# Antibody Fv mutations against a bacterial DUF2442 domain-containing protein

Target, a bacterial DUF2442 domain-containing protein (residues unprefixed): MNPRVISVEAIKDHTLKLSFENNETRLFDVSPFLEKGIFKELQDYNYFKRVSVAFGSVEWPHEQDFSNDTLYLLSTSLDS

Starting Fv (heavy chain H: and light chain L:, each numbered sequentially): VH: QVQLLESGAVLARPGTSVKISCKASGFTGRIIAAHWVKQRPGQGLEWIGGNIPLINMSMYDPKFQGRVTITADTSTSTVFMELSSLRSEDTAVYYCARLDSNGRNYWGQGTLVTVSS VL: DIQMTQSPSSLSASVGDRVTITCKASQDLEYYISWYQQKPEKAPKSLIYYIDRLTDGVPSRFSGSGSGTDYTLTISSLQPEDFATYYCLQHRISGGTFGGGTKVEIK

Predicted starting complex, target first:
């Protein structure tokens, strides 16, 4: 079972800085998804910034989300 | 020990296609993406495209869009690049690189592709 | 698309010199900058990732710094084995952009 997200920060270049319940900090790059369906709305950075933690993952106000597994498995660690 | 092994050198004619491969072994961390990089003789490094195998997603630099296809076979830990409509300026060394889950890149030994009339 | 302007394109220096190579990006890279060393007829070798983190086995004379759009690779005391071409790379899961390279020649 992959760890759950406990906080999210939208940083520049369409990237999420994620904190996980196991004390990992990871970067998730959203840019590969920005041309796909409802994710196109995330291209607007003012909207992108409105991400929040939901149910161990993240979501945006108009129901864009990622699975917890996607966030964990496609992110890169910032831990040293 | 980490290894990225690319397929052997290719001599090709203009207008044809080439498909080269990159097999990964010995990784202790998770590989999340593969990339292909071009280097012409005496020139710098140029990104071509990449693949995210977990979600079978490929991405391409606009300069190569339409001529390059990058695919992955997760059962063999192999990523492929096929370049079509070959031209003399496609003569180059082609490197594969793999991004791991710690943000580090690993490089293959390079594949020389020579396009001659 | 992100543009990466690397300078200088070449330099000559003596053993023991402090060498500084810069990359300027067209936009803020946050963490997504790495540095590579390439010797003739060899694959690139990773030096630094995430701005300033040394890759395992890289000598401590190599360091990275910077923020926003301006990034620097420093070799604090140049050694004969440091003759090579150096590249910066903006690098994410979606792909990347290389700087034009800096050829370092030892006097």
């Amino acid at each position: 079972m992959n760890p759950r997200v406990i906080s999210v920060e939208a940083i520049k270049d369409h990237t999420l800085k994620l904190s996980f319940e196991n004390n990992e900090t990871r970067l998730f790059d959203v840019s590969p998804f920005l041309e796909k369906g409802i994710f196109k709305e995330l291209q607007d950075y003012n909207y992108f910034k409105r991400v929040s933690v939901a149910f161990g993952s993240v979501e945006w106000p108009h129901e864009q989300d990622f699975s917890n597994d996607t966030l964990y498995l496609l992110s890169t660690s910032l831990d040293s | 020990q980490v290894q990225l092994l690319e397929s052997g050198a290719v001599l090709a004619r203009p207008g044809t296609s080439v498909k080269i491969s990159c097999k990964a072994s010995g990784f202790t961390g998770r590989i999340i993406a593969a990339h292909w990089v071009k280097q012409r003789p005496g020139q710098g490094l140029e990104w071509i495209g990449g693949n995210i195998p977990l979600i079978n997603m490929s991405m391409y630099d606009p300069k190569f869009q339409g001529r390059v296809t990058i695919t992955a076979d997760t059962s063999t830990s192999t990523v492929f690049m096929e370049l079509s409509s070959l031209r003399s300026e496609d003569t180059a060394v082609y490197y594969c690189a793999r991004l791991d889950s710690n943000g580090r890149n690993y490089w293959g030994q390079g594949t020389l592709v020579t396009v001659s009339s | 698309d992100i543009q990466m302007t690397q300078s200088p394109s070449s330099l000559s220096a003596s053993v023991g010199d402090r060498v500084t190579i810069t990359c300027k990006a067209s936009q803020d890279l946050e963490y997504y900058i790495s540095w590579y060393q390439q010797k003739p007829e060899k694959a690139p070798k990773s030096l630094i990732y995430y701005i300033d983190r040394l890759t395992d086995g890289v000598p401590s004379r190599f360091s990275g710094s910077g923020s926003g759009t301006d990034y620097t690779l420093t070799i604090s005391s140049l050694q004969p084995e440091d003759f090579a071409t150096y590249y910066c790379l903006q690098h994410r899961i979606s792909g990347g952009t290389f700087g034009g390279g800096t050829k370092v020649e030892i006097k």

All structures and effects come from comparing computed predictions, and none is measured.

## H:asparagine 102 to phenylalanine

H:Asn102, in CDR-H3, only grazes target Thr76 and Ser77. The candidate scores far below the starting design. It has no reliable docking, so contacts cannot explain the loss, although a phenyl ring may be too bulky here.

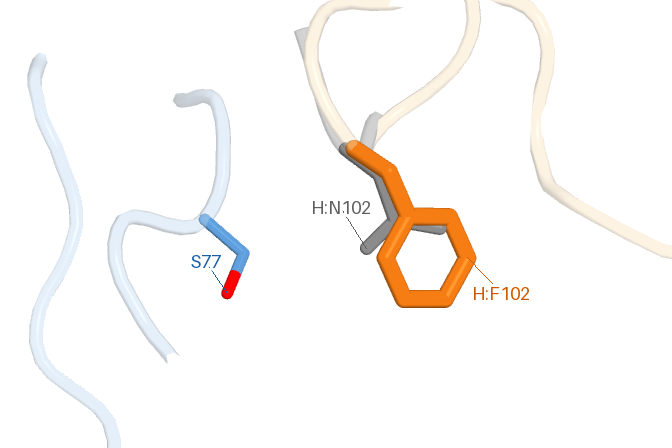
H:asparagine 102 to phenylalanine, overlaid on the earlier pose near Ser77, with the old side chain gray, the new one orange and the target blue. Only one of the repeated predictions is pictured each time, with dashes for its possible hydrogen bonds; only those that persist from model to model count as bonds in the text.

## H:serine 101 to lysine

H:Ser101 hydrogen-bonds through its backbone to target Arg26 and to the backbone of Ser77. Lysine is expected to hurt greatly, and the binding mode becomes uncertain. A long, positive side chain probably fits poorly beside Arg26, where the two backbones approach closely.

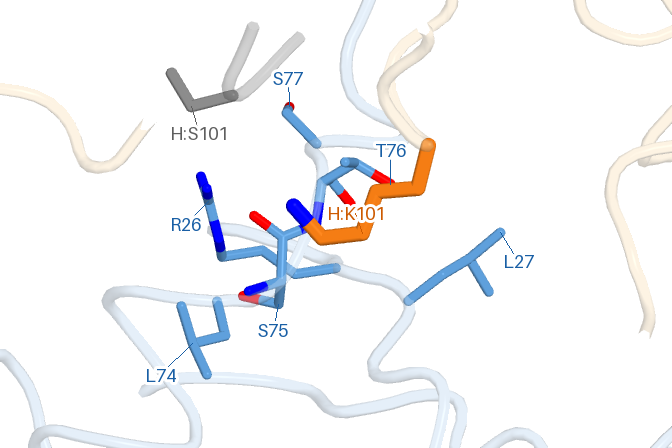
H:serine 101 to lysine, overlaid on the earlier pose with Arg26, Leu27 and Leu74 to Ser77.

## H:isoleucine 55 to glycine

H:Ile55, in CDR-H2, rests against target Phe33 and Leu74. Glycine scores far below the starting design, with no dependable placement of the Fv. Removing the side chain likely uncovers this hydrophobic patch and loosens the loop.

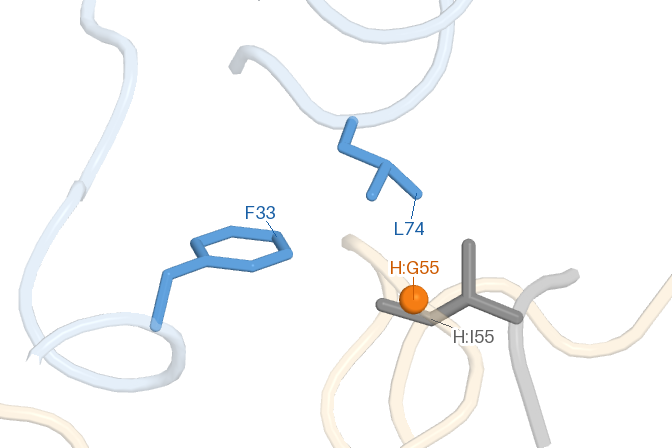
H:isoleucine 55 to glycine, overlaid on the earlier pose with Phe33 and Leu74.

## H:glycine 103 to histidine

H:Gly103 makes only marginal contact with target Thr76. This mutation is expected to hurt severely. The model cannot settle on a complex, perhaps because the loop needs glycine's small size or backbone freedom.

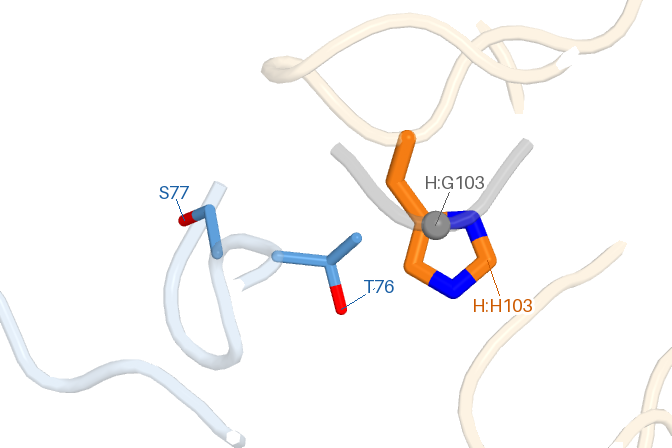
H:glycine 103 to histidine, with Thr76 and Ser77.

## H:leucine 54 to tryptophan, H:leucine 99 to valine and L:arginine 53 to threonine

H:Leu54 lies against target Leu73 and Leu74, and H:Leu99 brushes Thr76. L:Arg53 contacts Leu78 and hydrogen-bonds to its backbone. Together the mutations score far below the starting design and yield no trustworthy complex. Crowding by tryptophan or loss of arginine's reach could contribute, but neither is isolated.

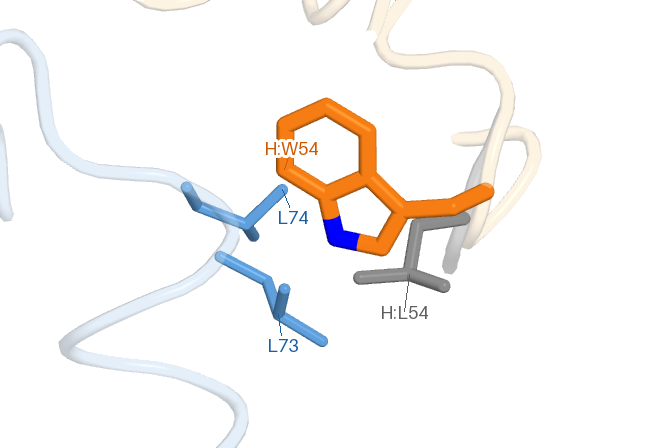
H:leucine 54 to tryptophan, overlaid on the earlier pose with Leu73 and Leu74.

## H:serine 101 to lysine, H:asparagine 102 to histidine and L:isoleucine 93 to phenylalanine

H:Ser101 bonds to target Arg26 and Ser77, H:Asn102 skims Thr76 and Ser77, and L:Ile93 sits against Asp29 and Pro32. The combination is expected to hurt greatly, and its docking is unresolved. H:Lys101 alone already produces a large drop, so little can be inferred about the other two mutations.

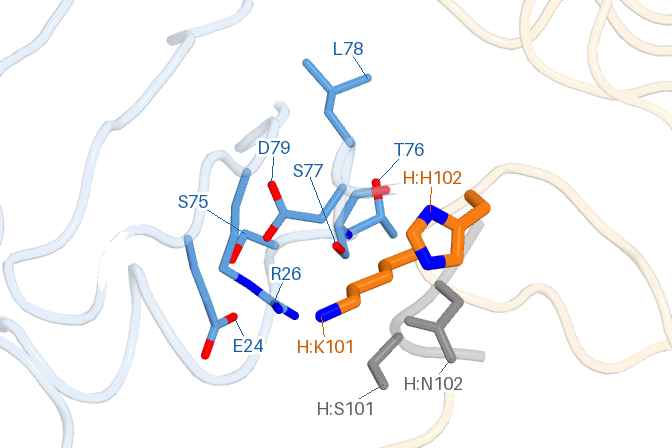
H:serine 101 to lysine and H:asparagine 102 to histidine, overlaid on the earlier pose with Glu24, Arg26 and Ser75 to Asp79.

## L:tyrosine 50 to asparagine

L:Tyr50, in CDR-L2, covers target Leu27 and Leu78 and hydrogen-bonds to Thr76 and the Ser77 backbone. The candidate scores below the starting design. Asparagine retains only a faint contact with Ser77, and the bond from L:Gln27 to Asp13 also disappears. Tyrosine probably suits this site because its ring meets the leucines while its hydroxyl reaches polar partners.

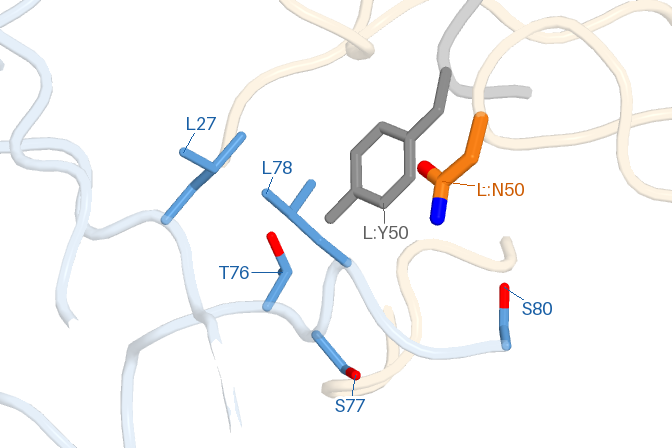
L:tyrosine 50 to asparagine, with Leu27, Thr76, Ser77, Leu78 and Ser80.

## L:isoleucine 93 to threonine

L:Ile93, in CDR-L3, contacts target Asp29 and Pro32. Threonine scores far below the starting design and leaves the complex poorly defined. A shorter, more polar side chain plausibly covers the proline ring less well.

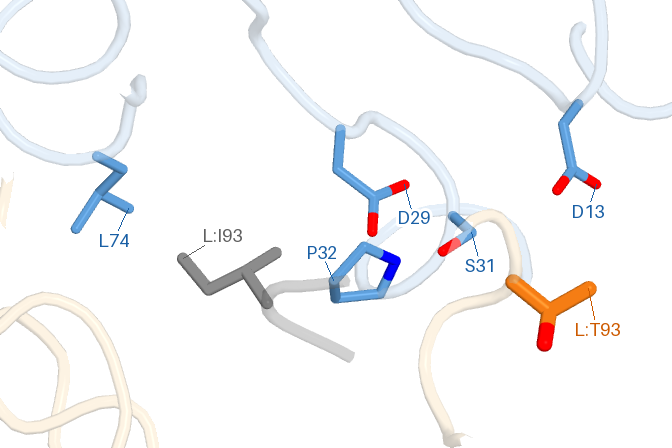
L:isoleucine 93 to threonine, overlaid on the earlier pose with Asp13, Asp29, Ser31, Pro32 and Leu74.

## L:glutamate 30 to serine

L:Glu30, in CDR-L1, leans on target Ile11 and Lys12. Serine is expected to help, and this candidate becomes the best design so far. L:Ser30 contacts Lys12 and Asp13, hydrogen-bonding to Asp13 through both side chain and backbone. Removing a negative charge near that aspartate may outweigh the losses elsewhere, which include the salt bridge from L:Arg92 to Asp29.

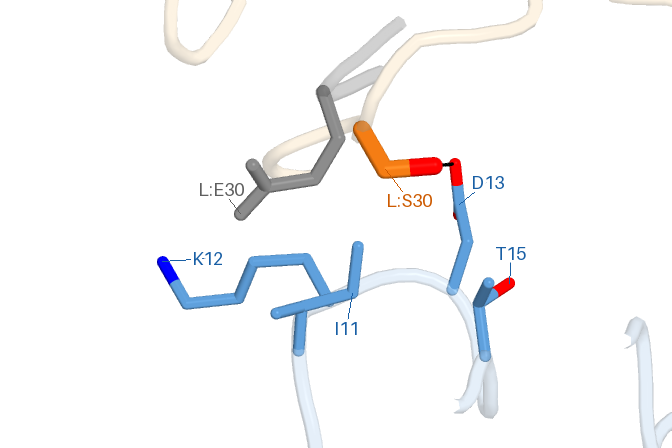
L:glutamate 30 to serine, with Ile11, Lys12, Asp13 and Thr15.

## H:arginine 30 to tyrosine, H:leucine 54 to serine and L:leucine 29 to phenylalanine

H:Arg30 contacts target Leu73 and bonds to its backbone, close to the similarly charged Arg26. H:Leu54 covers Leu73 and Leu74, and L:Leu29 touches Asp13. The candidate scores below the best design so far.

H:Tyr30 removes the charge conflict and bonds to the Tyr72 and Leu73 backbones, while L:Phe29 still touches Asp13. H:Ser54, however, hardly reaches Leu74, and H:Ser101 loses its bond to Arg26. Reduced hydrophobic cover is a plausible cause, though the effects cannot be separated.

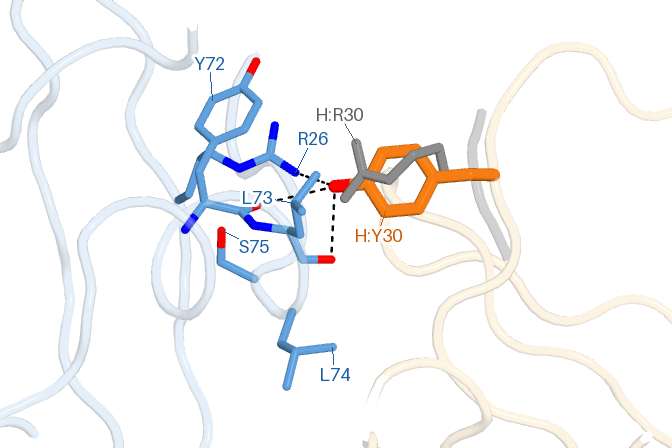
H:arginine 30 to tyrosine, with Arg26 and Tyr72 to Ser75.

## L:arginine 92 to histidine

L:Arg92 contacts target Asp13 and Asp29, forming a salt bridge and a backbone hydrogen bond with Asp13. Histidine scores about level with the best design so far and is not kept. It touches Asp13, Asp29 and Ser31 without either bond. Other contacts shift both ways, and a new bond from L:Tyr32 to Thr76 may offset some losses.

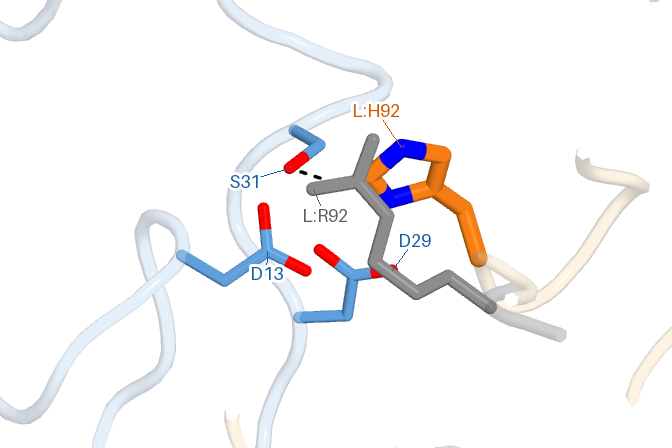
L:arginine 92 to histidine, with Asp13, Asp29 and Ser31.

## L:arginine 92 to tyrosine

This candidate replaces the same arginine, with its salt bridge to target Asp13 and contact with Asp29. The expected effect is neutral, so arginine stays. Tyrosine hydrogen-bonds to Asp13 and lies against Asp29. Both replacements suggest that a large polar residue suffices here without a positive charge.

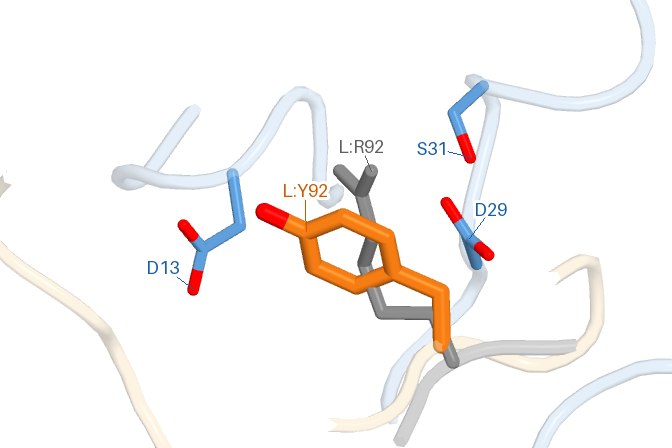
L:arginine 92 to tyrosine, with Asp13, Asp29 and Ser31.

## L:histidine 91 to leucine

L:His91 has no persistent contact with the target. Leucine scores above the best design so far and is carried forward alongside L:Ser30. It makes no steady contact either, but H:Met59 now meets Pro32, H:Leu99 meets Thr76, and L:Tyr32 bonds to the Leu27 backbone. L:Ser30 loses its bonds to Asp13. The benefit appears indirect, perhaps through altered packing between the loops.

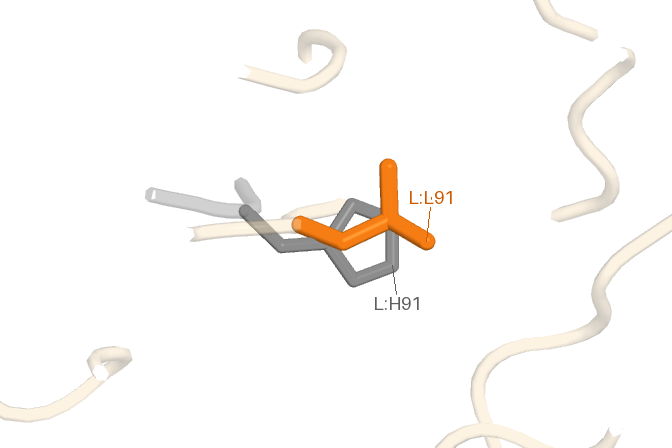
L:histidine 91 to leucine, with no target residue close enough to be drawn.

## H:glycine 103 to alanine

H:Gly103 sits at the edge of contact with target Thr76. Alanine scores far below the best design so far. It has no steady target contact, and the heavy chain loses contacts from H:Met57 to Phe33, H:Met59 to Pro32 and H:Leu99 to Thr76. L:Asp28 also approaches the similarly charged Asp13. Since histidine is costly too, the loop probably tolerates little beyond glycine.

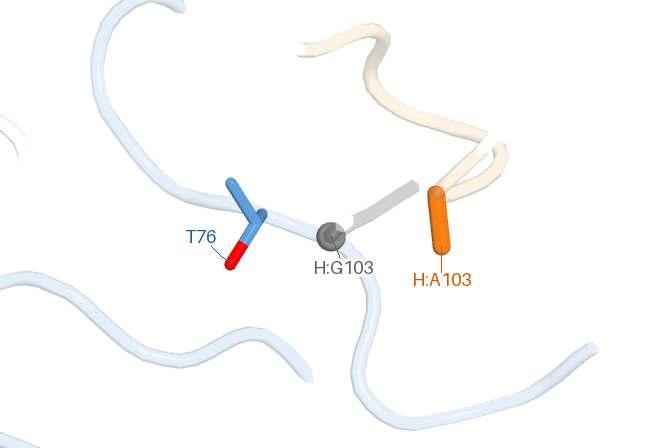
H:glycine 103 to alanine, with Thr76.

## H:glycine 29 to alanine, H:asparagine 105 to leucine and L:isoleucine 93 to leucine

Neither H:Gly29 nor H:Asn105 consistently touches the target, whereas L:Ile93 contacts Asp29 and Pro32. The set is expected to help, and all three mutations join the best design so far.

L:Leu93 keeps both contacts and adds a backbone hydrogen bond to Asp29, while the two heavy-chain positions still make no steady contact. L:Ser94 gains a bond to Ser31, although the three contacts gained with L:Leu91 disappear. A better-seated CDR-L3 may contribute, but no single mutation can be credited.

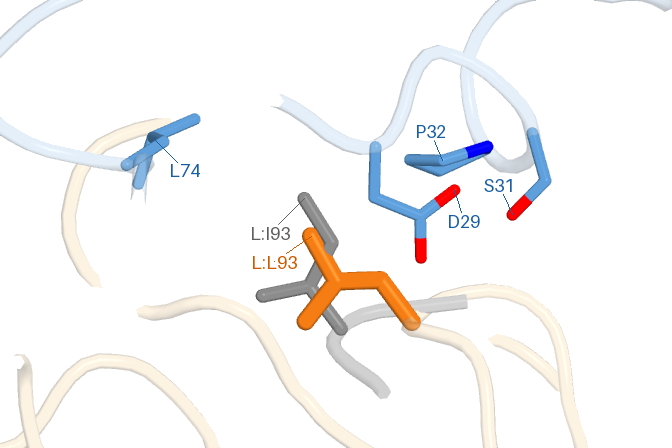
L:isoleucine 93 to leucine, with Asp29, Ser31, Pro32 and Leu74.

## L:tyrosine 32 to tryptophan

L:Tyr32 lies across target Thr15, Leu27 and Asp29. Tryptophan leaves the predicted binding essentially unchanged and is not adopted. It preserves all three contacts and adds a hydrogen bond to Thr15, suggesting that either ring covers this strand surface adequately.

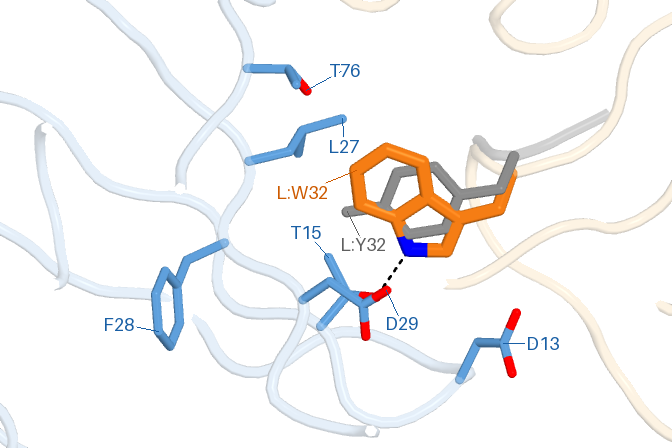
L:tyrosine 32 to tryptophan, with Asp13, Thr15, Leu27, Phe28, Asp29 and Thr76.

## L:leucine 93 to valine

L:Leu93 contacts target Asp29 and Pro32, with a backbone bond to Asp29. The candidate scores below the best design so far. Valine only skims Asp29 and Leu74, and the bonds from L:Ser94 to Ser31 and L:Arg53 to Asp79 are lost, though others form elsewhere. Like threonine, valine is probably too short to cover Pro32.

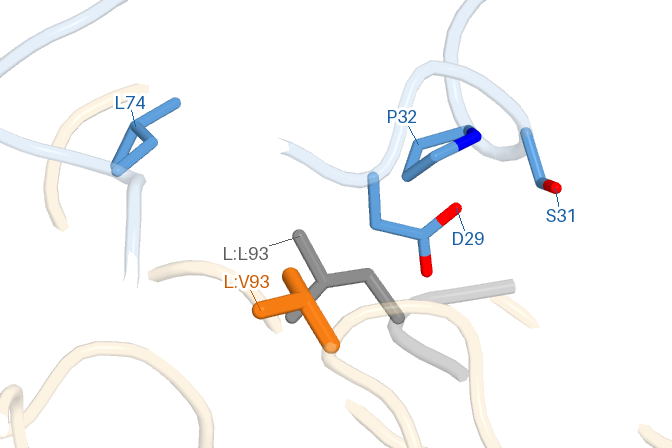
L:leucine 93 to valine, with Asp29, Ser31, Pro32 and Leu74.

## H:isoleucine 32 to tyrosine

H:Ile32, in CDR-H1, rests on target Leu74. Tyrosine is expected to hurt and is not retained. Its ring contacts Leu73 instead, and H:Ser101 loses its bond to Arg26, although L:Ser30 regains bonds to Asp13. The larger side chain may not fit the space beside Leu74.

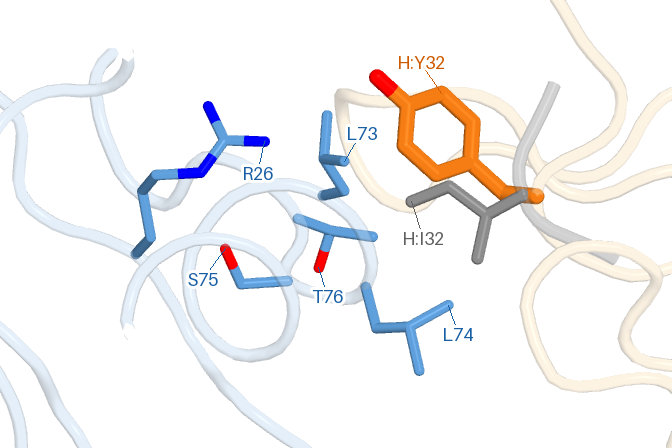
H:isoleucine 32 to tyrosine, with Arg26 and Leu73 to Thr76.

## The resulting design and the target's preferences

The best design overall carries L:Ser30, L:Leu91, L:Leu93, H:Ala29 and H:Leu105. It scores far above the starting design, and its interface is predicted with confidence.

Final sequence: VH: QVQLLESGAVLARPGTSVKISCKASGFTARIIAAHWVKQRPGQGLEWIGGNIPLINMSMYDPKFQGRVTITADTSTSTVFMELSSLRSEDTAVYYCARLDSNGRLYWGQGTLVTVSS VL: DIQMTQSPSSLSASVGDRVTITCKASQDLSYYISWYQQKPEKAPKSLIYYIDRLTDGVPSRFSGSGSGTDYTLTISSLQPEDFATYYCLQLRLSGGTFGGGTKVEIK

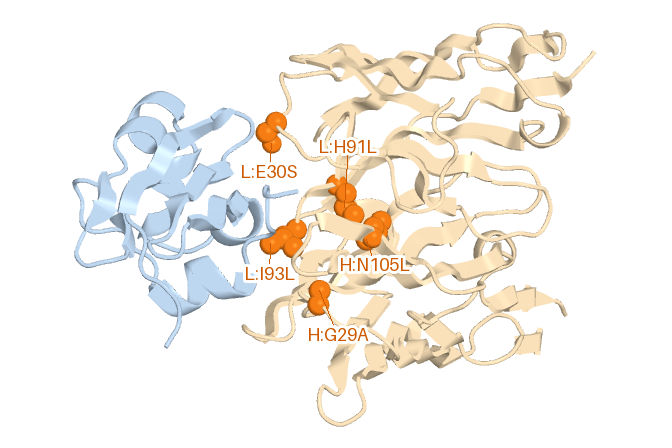
The whole final complex, with the target pale blue, the binder pale orange and the side chains that differ from the start as orange spheres.

The predictions favor hydrophobic cover of target Pro32, Phe33, Leu73 and Leu74, supplied by H:Ile32, H:Ile52, H:Leu54, H:Ile55, H:Met57 and L:Leu93. They also favor tyrosine at L:50, spanning Leu27 and Leu78 while bonding to Thr76 and Ser77. CDR-H3 appears to need small residues, with H:Ser101 making backbone bonds to Arg26 and Ser77 and glycine retained at H:103.

On the light chain, serine is preferred to glutamate at L:30, where it ultimately bonds to Thr15, and leucine is preferred to histidine at L:91. There is more latitude at L:32, which accepts tyrosine or tryptophan, and at L:92, which accepts arginine, histidine or tyrosine beside Asp13.

The predictions argue against shortening H:Ile55, L:Tyr50 or L:Leu93, adding bulk at H:32 or H:101 to H:103, and placing glutamate at L:30 near the target's Asp13.